# Editing an antibody Fv against a Salipiger AsnC/Lrp domain protein

The target was a Salipiger protein containing the ligand-binding domain of the AsnC/Lrp transcription regulators. The site centred on a helix bearing both charged and hydrophobic side chains, together with the loop that follows it.

Target sequence: MTTCVFVQIRCTPGTTYKVAEEIALREIHSELYSTSGEWDLLVKLYIPEGSDVGHYINEQLADVPGIERTLTTLTFKAF

Starting Fv: VH: QVQLVQSGAEVKKPGASVKVSCKAFGYTRHVKTIHWVRQAPGQGLEWVGWIDMKEPATNYAQKFQGRVTMTRDTSISTAYMELSRLRSDDTAVYYCARGVLGFTLIDIWGQGTMVTVSS VL: DIQMTQSPSSVSASVGDRVTIACRASESISDRLNWYQQRPGKAPQLLIYAADSLRSGVPSRFSGSGSGTDFTLTINSLQPEDFATYYCQQGYTTTSTFGGGTKLEIK

The predicted pose of the binder on its target:
Amino acid sequence: MTTCVFVQIRCTPGTTYKVAEEIALREIHSELYSTSGEWDLLVKLYIPEGSDVGHYINEQLADVPGIERTLTTLTFKAF
Amino acid sequence: QVQLVQSGAEVKKPGASVKVSCKAFGYTRHVKTIHWVRQAPGQGLEWVGWIDMKEPATNYAQKFQGRVTMTRDTSISTAYMELSRLRSDDTAVYYCARGVLGFTLIDIWGQGTMVTVSS
Amino acid sequence: DIQMTQSPSSVSASVGDRVTIACRASESISDRLNWYQQRPGKAPQLLIYAADSLRSGVPSRFSGSGSGTDFTLTINSLQPEDFATYYCQQGYTTTSTFGGGTKLEIK
Repeated sequence: MTTCVFVQIRCTPGTTYKVAEEIALREIHSELYSTSGEWDLLVKLYIPEGSDVGHYINEQLADVPGIERTLTTLTFKAF
Repeated sequence: QVQLVQSGAEVKKPGASVKVSCKAFGYTRHVKTIHWVRQAPGQGLEWVGWIDMKEPATNYAQKFQGRVTMTRDTSISTAYMELSRLRSDDTAVYYCARGVLGFTLIDIWGQGTMVTVSS
Repeated sequence: DIQMTQSPSSVSASVGDRVTIACRASESISDRLNWYQQRPGKAPQLLIYAADSLRSGVPSRFSGSGSGTDFTLTINSLQPEDFATYYCQQGYTTTSTFGGGTKLEIK
């Protein structure tokens, strides 16, 4: 069973499209949005069964240039 | 991984039309737009247009306005490009390709479809 | 329409050489410039996006630079598999444009 999480991403100014392009080329996301406010991108993704949530997200995103911060929101149930 | 597979080669006479298909396989949720790009023998790449696979939108290069129609069948993840009133200088390989983030970046290409227009 | 001009149209070089290919846009496209490699008989493949970002799996001997109207692709220490045609492409507008191509041939 896979776990759905949402990751908000704050990007270095001027890099949001580059970050979005890299995420899309890697096919990490289930859904990907640009957002207003303090965060620049919102990514919906699924954690593989048996994987550590924090480790998996870090493994997928840590080397993407332009990411300053992330905020991960776990989900428990989809209605 | 997404893969694009195109219909086979076509031979047409001047004045006819051709319709090329491009079927997406794999994780097709990542196929938002399909671009069409052609290449005449020994020549460079020429962008024809794109079609959105999720919303009713198309955009065609000005050179092809009025002669090209792009359509899709979302139930089978397939895009089509139809080019009408063919002439000999339409002889080319026609590629479909996935657009990353819509229309700006192309990353995955089909194998190409040779269209030959001759008397 | 934004016109993309590549130069040279062809270049002859040897394995181990350094080659630079230029691409010029008729108006500013910021960093919205992509590079493609096409080997004979094959579909093009993406090398570089956003002017200077290497696609995963592309050898580090490839690099891109530029912003605005002037862009370059550099190949350091050419390998036999690098003899191909290279295209730039602008992704700035909703209509896309390719450069005319640069054919890299073995000397």

All structures and binding outcomes described here were computed, not measured. Residues are numbered sequentially along each chain, and antibody residues are labelled VH or VL.

In the starting model, VH L101, L105 and D107 and VL Y49 covered the helix around target E21, A24 and L25. Salt bridges linked VH R98 to target E27, VL R32 to target E21, and VL D52 to target K18. Each design was built on and compared with the best so far, called the reference, which was initially the starting Fv.

## 1. VL A50L

VL A50, in CDR-L2, lay against target K18. Replacing it with leucine had a negative predicted effect. The complex could not be modelled with confidence, so crowding by the larger side chain was only a possible explanation.

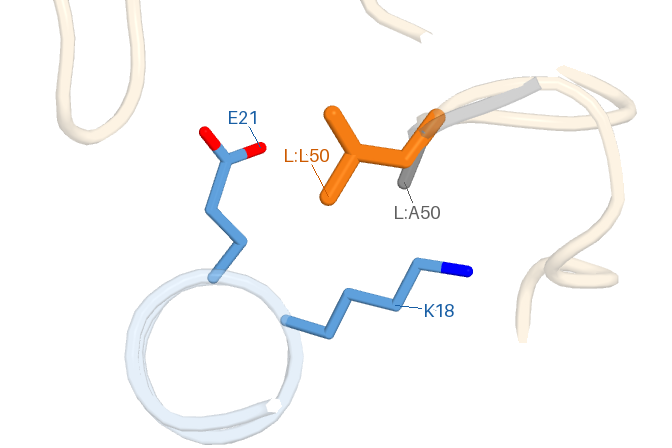
VL A50L is shown with the old side chain in gray, the new one in orange, and target K18 and E21 in blue. In every panel, a dashed line is a polar contact in that particular model; the description keeps to bonds found in a majority of the models.

## 2. VH D107L

VH D107, in CDR-H3, touched target L25 and was changed to leucine. The predicted effect was negative. Leucine touched the same residue, so the contacts did not explain the result. The aspartate may have helped to shape the base of the loop.

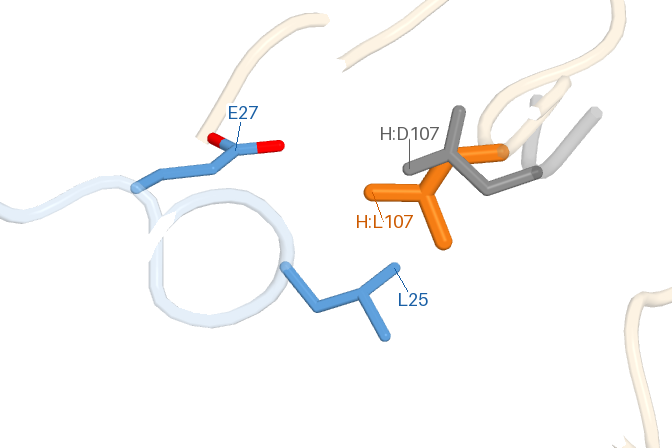
VH D107L is shown with target L25 and E27.

## 3. VL A50Q

Glutamine replaced the small VL A50 beside target K18, with a negative predicted effect. No reliable binding arrangement emerged. Since polar glutamine and nonpolar leucine both fared worse than alanine, size seemed a likelier cause than polarity.

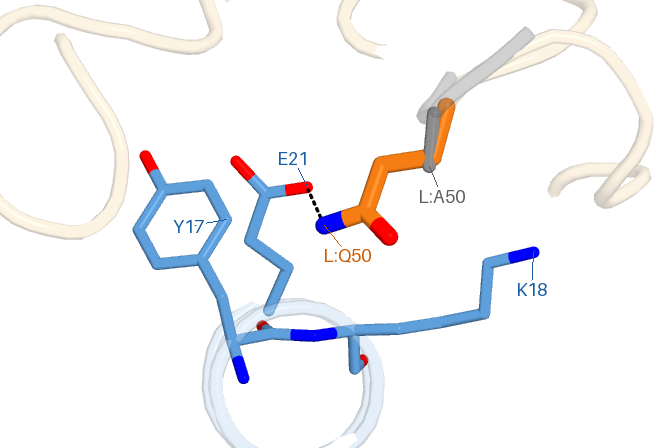
VL A50Q is shown with target Y17, K18 and E21.

## 4. VL R32Y, Y49D and R55T

Three residues changed together. VL R32 in CDR-L1 had formed a salt bridge with target E21, and VL R55 in CDR-L2 had grazed target L25. Framework residue VL Y49 had rested on target E21 and L25 and hydrogen-bonded to E22.

The predicted effect was strongly negative, and the model gave no dependable placement. Removing two positive charges and adding a negative one probably suited this acidic stretch of helix poorly, although no single edit could be blamed.

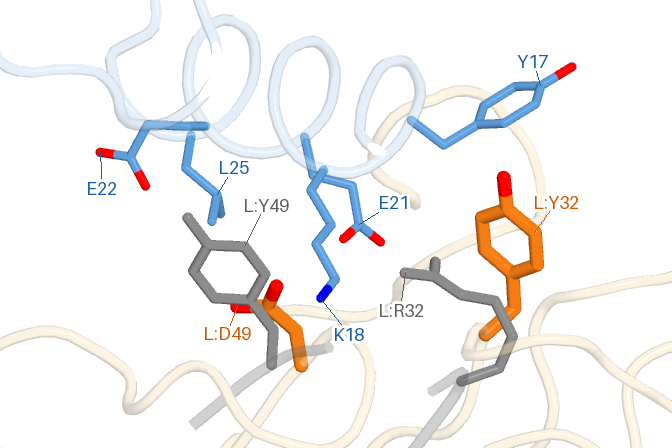
VL Y49D and R32Y are shown with target Y17, K18, E21, E22 and L25.

## 5. VL Y49K

Lysine replaced VL Y49, which contacted target E21, E22 and L25. The predicted effect was negative, and the new contacts could not be assigned reliably. A positive charge near two glutamates apparently could not substitute for tyrosine's ring and hydroxyl.

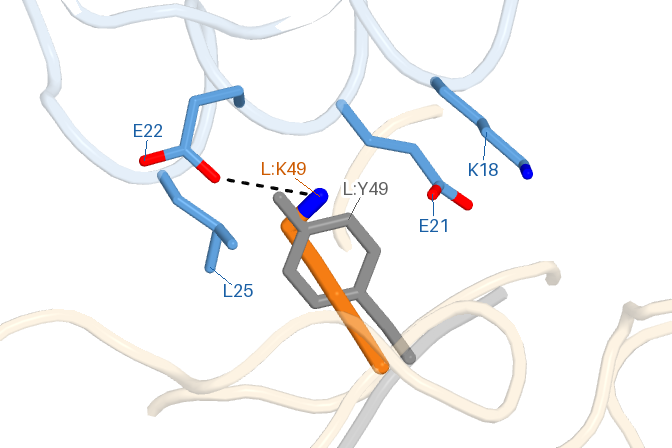
VL Y49K is shown with target K18, E21, E22 and L25.

## 6. VL R32I

VL R32, the salt-bridge partner of target E21, became isoleucine. This edit had a negative predicted effect. Isoleucine made no lasting contact with the target, suggesting that the position depended on arginine's reach and charge.

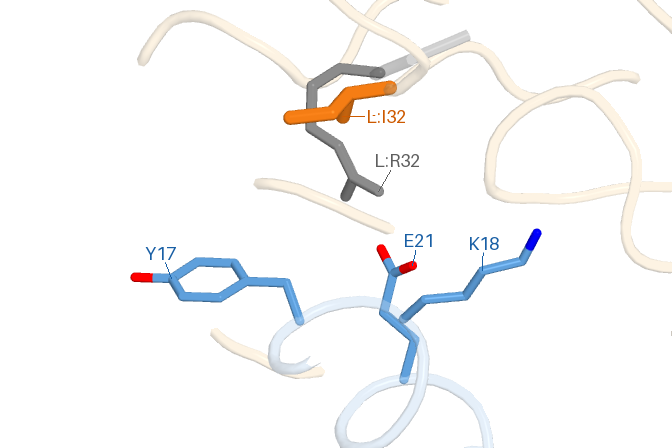
VL R32I is shown with target Y17, K18 and E21.

## 7. VH L101I

VH L101, in CDR-H3, sat against target A20, E21 and A24. Exchanging it for isoleucine was neutral in the prediction, and the reference kept leucine. Isoleucine preserved those contacts, while neighbouring VH V100 gained one with target A24. The patch appeared to accept either branching pattern in an aliphatic side chain of this size.

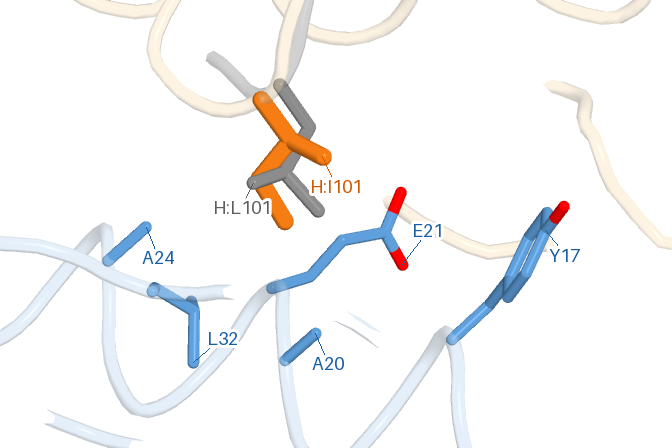
VH L101I is shown with target Y17, A20, E21, A24 and L32.

## 8. VH M53R

VH M53, in CDR-H2, had no persistent target contact and was changed to arginine. The predicted effect was neutral, and the edit was not kept. Arginine also made no stable contact, probably because the position lay too far from the target.

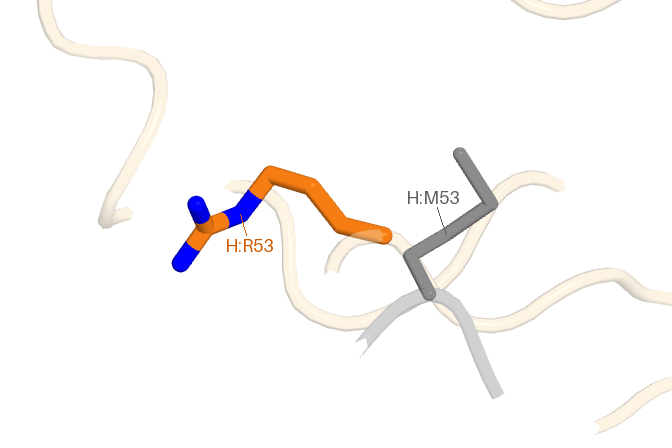
VH M53R is shown with no target residue close enough to be drawn.

## 9. VL S56R

Arginine replaced VL S56, a CDR-L2 residue with no persistent target contact. The predicted effect was positive, and this design became the reference. VL R56 formed a salt bridge with target D63 and lay against target R26. The long side chain seemed to gain enough from these contacts to outweigh repulsion between the two arginines.

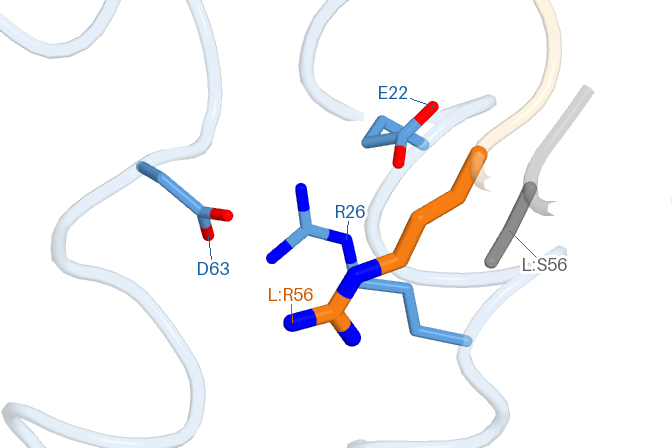
VL S56R is shown with target E22, R26 and D63.

## 10. VL S53W

VL S53, in CDR-L2, only brushed target K18. Changing it to tryptophan had a positive predicted effect, and the edit joined VL S56R in the reference. The indole covered target T15, K18, V19 and P65, and VL D31 gained a salt bridge with target K18. The broad ring probably buried nonpolar surface that serine could not reach.

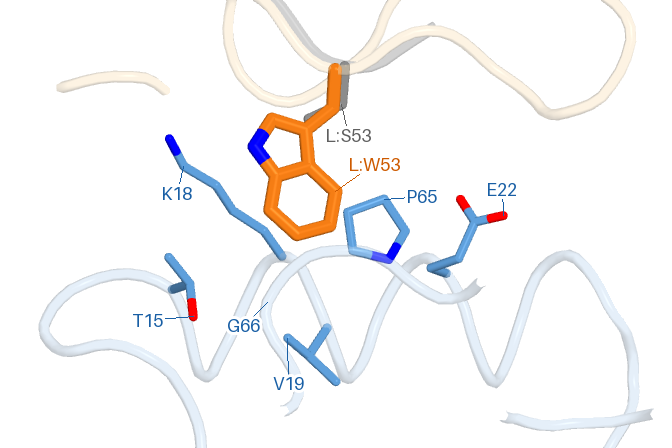
VL S53W is shown with target T15, K18, V19, E22, P65 and G66.

## 11. VL A50L

Leucine again replaced VL A50 beside target K18, now in the presence of VL W53 and R56. The predicted effect was strongly negative. Leucine touched target K18 and E21, but the salt bridge between VL R32 and target E21 disappeared. Extra bulk probably disturbed that pairing, consistent with both earlier enlargements at this position.

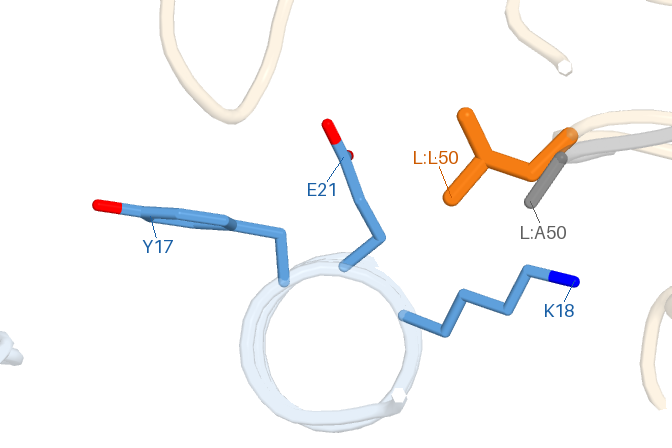
VL A50L is shown with target Y17, K18 and E21.

## 12. VL Y49H, W53E and R56W

In the reference, VL Y49 contacted target E21, E22 and L25, VL W53 covered the patch around target V19 and P65, and VL R56 engaged target R26 and D63. Editing all three produced a large negative predicted effect.

VL H49 hydrogen-bonded to target E21 and E22 and still touched L25. VL E53 paired with target K18 but left the rest of its patch, while VL D31 lost its bridge to that lysine. VL W56 touched target R26 without the bridge to D63. The new polar contacts apparently did not repay these losses, though the edits' separate contributions were unresolved.

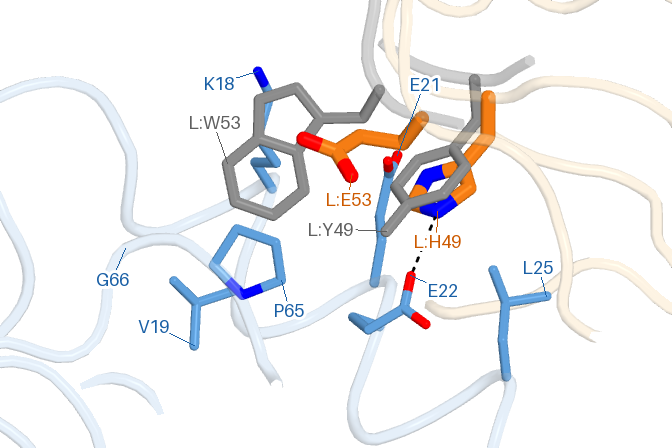
VL Y49H and W53E are shown with target K18, V19, E21, E22, L25 and P65.

## 13. VL Y49G

Glycine replaced VL Y49, which lay across target E21, E22 and L25 and hydrogen-bonded to E22. The predicted effect was strongly negative. Glycine kept no consistent contact and probably left a gap in the middle of the interface, suggesting that this framework residue was central to predicted binding.

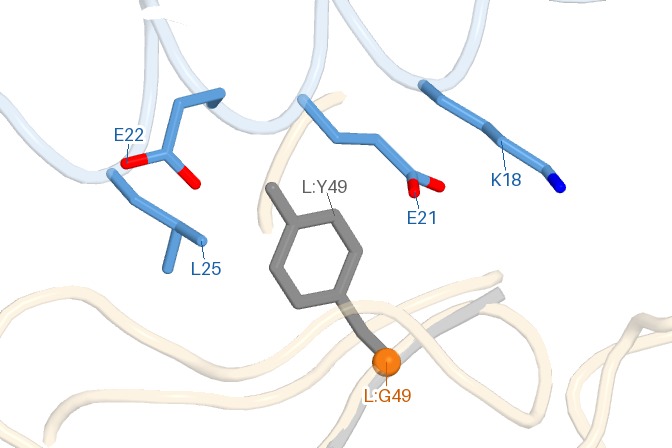
VL Y49G is shown with target K18, E21, E22 and L25.

## 14. VL R56S

VL R56, which touched target R26 and paired with D63, was returned to serine. The reversal had a negative predicted effect. Serine only grazed target E22, supporting the inference that arginine's contacts still mattered with VL W53 present.

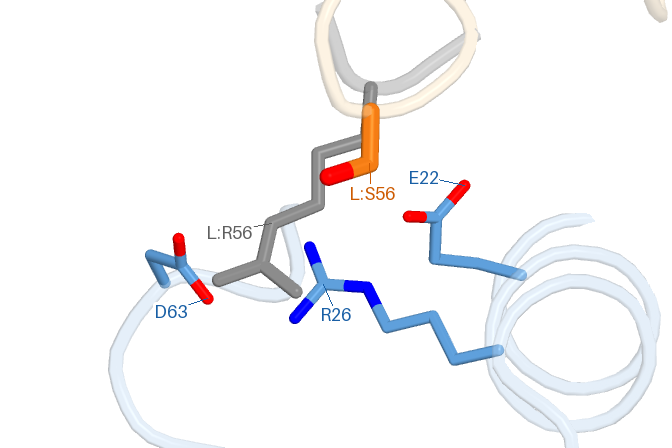
VL R56S is shown with target E22, R26 and D63.

## 15. VL W53Y

VL W53 spanned target T15, K18, V19 and P65. With tyrosine in its place, the predicted effect was negative. The smaller ring kept target K18 and P65 but lost T15 and V19, although elsewhere VH H30 gained packing against target H29. Aromatic character alone seemed insufficient without the breadth of the indole.

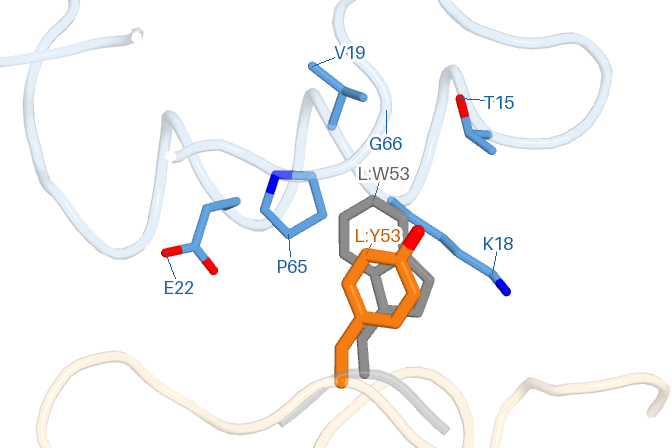
VL W53Y is shown with target T15, K18, V19, E22, P65 and G66.

## 16. VH R29Y, F103P and T104S

Before these edits, VH R29 in CDR-H1 only brushed target S30. In CDR-H3, VH F103 made no stable target contact and VH T104 grazed target E21. The combined predicted effect was positive, and all three edits entered the reference.

VH Y29 lay against target S30 and E31, on the strand beyond the loop. VH P103 remained out of steady contact, and VH S104 still only grazed target E21. The tyrosine's packing may have helped, but so may a change in CDR-H3 shape or stiffness, and no design separated these possibilities.

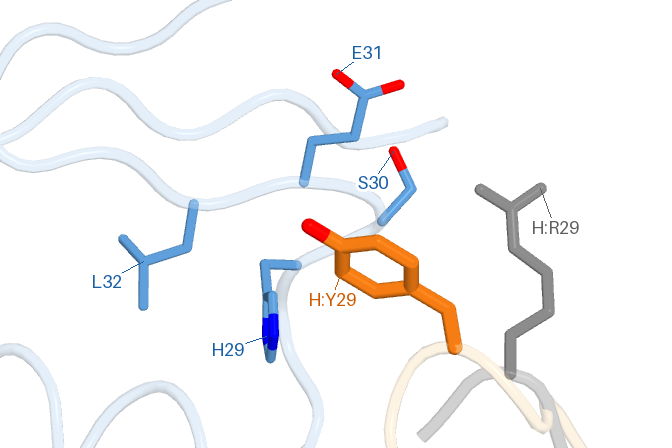
VH R29Y is shown with target H29, S30, E31 and L32.

## 17. VH L101R

Arginine replaced VH L101, which now contacted target L32 as well as A20, E21 and A24. A negative predicted effect followed. Arginine made only glancing contact with target Y17 and E21. Given that isoleucine had been tolerated, this largely nonpolar patch seemed to prefer a compact hydrophobic group to a long charged one, despite the nearby glutamate.

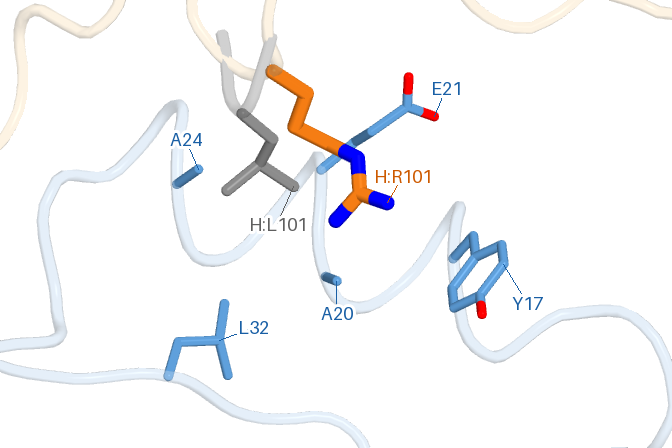
VH L101R is shown with target Y17, A20, E21, A24 and L32.

## 18. VH V100S, VH L105D and VL R56Y

In CDR-H3, VH V100 had touched target A24 and L25, and VH L105 had touched target E21 and L25. VL R56 had engaged target R26 and D63. Together, the three edits had a strongly negative predicted effect.

VH S100 kept only target A24, VH D105 made no lasting contact, and VL Y56 touched target R26 without a salt bridge to D63. Uncovering target L25, placing an acid near target E21 and losing the charge pair could each have contributed.

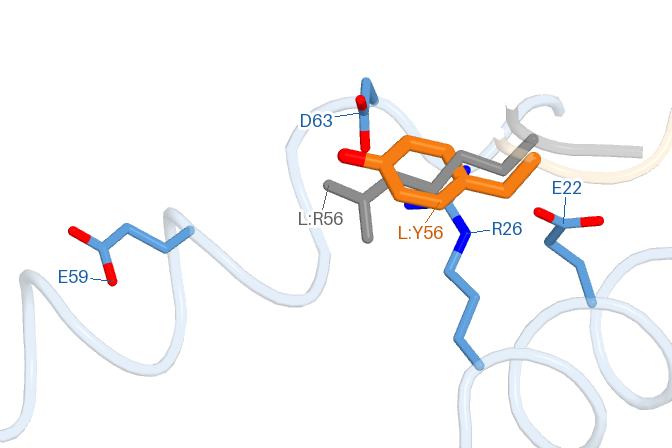
VL R56Y is shown with target E22, R26, E59 and D63.

## The resulting Fv

Design 16 was the best overall, carrying VH R29Y, F103P and T104S with VL S53W and S56R. Its predicted binding was far better than that of the starting Fv, and its interface was modelled with moderate confidence.

Final Fv: VH: QVQLVQSGAEVKKPGASVKVSCKAFGYTYHVKTIHWVRQAPGQGLEWVGWIDMKEPATNYAQKFQGRVTMTRDTSISTAYMELSRLRSDDTAVYYCARGVLGPSLIDIWGQGTMVTVSS VL: DIQMTQSPSSVSASVGDRVTIACRASESISDRLNWYQQRPGKAPQLLIYAADWLRRGVPSRFSGSGSGTDFTLTINSLQPEDFATYYCQQGYTTTSTFGGGTKLEIK

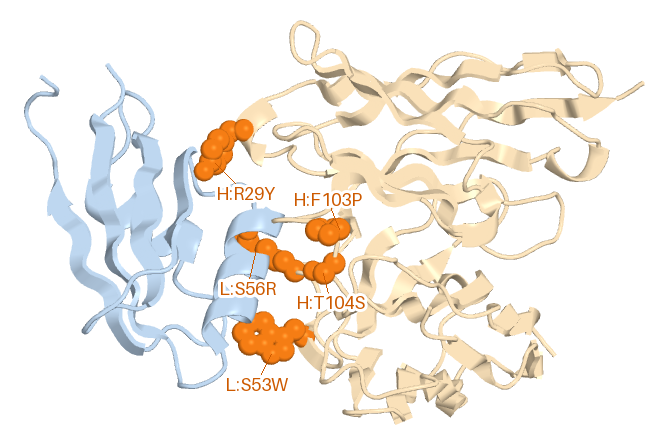
The whole final complex is shown with the target in pale blue, the Fv in pale orange, and side chains that differ from the start as orange spheres.

## What the target wants from a binder

The predictions favored hydrophobic cover over target A20, A24 and L25, supplied by VH V100, L101 and L105, with isoleucine tolerated at VH position 101. Beside them, tyrosine at VL position 49 combined packing with a hydrogen bond to target E22. Around this centre, they favored long positive side chains, with VL R32 reaching target E21 and VL R56 reaching target D63, and the broad ring of VL W53 over target T15, K18, V19 and P65. VH Y29 extended the interface to target S30 and E31, but was favored only as part of a group with VH P103 and S104.

The predictions disfavored enlarging VL A50, replacing VL Y49, shrinking VL W53, giving up either VL arginine's salt bridge, or putting charge in place of the CDR-H3 leucines. They also favored keeping aspartate over leucine at VH position 107, so a hydrophobic neighbour on the target was not sufficient reason to add a hydrophobic side chain.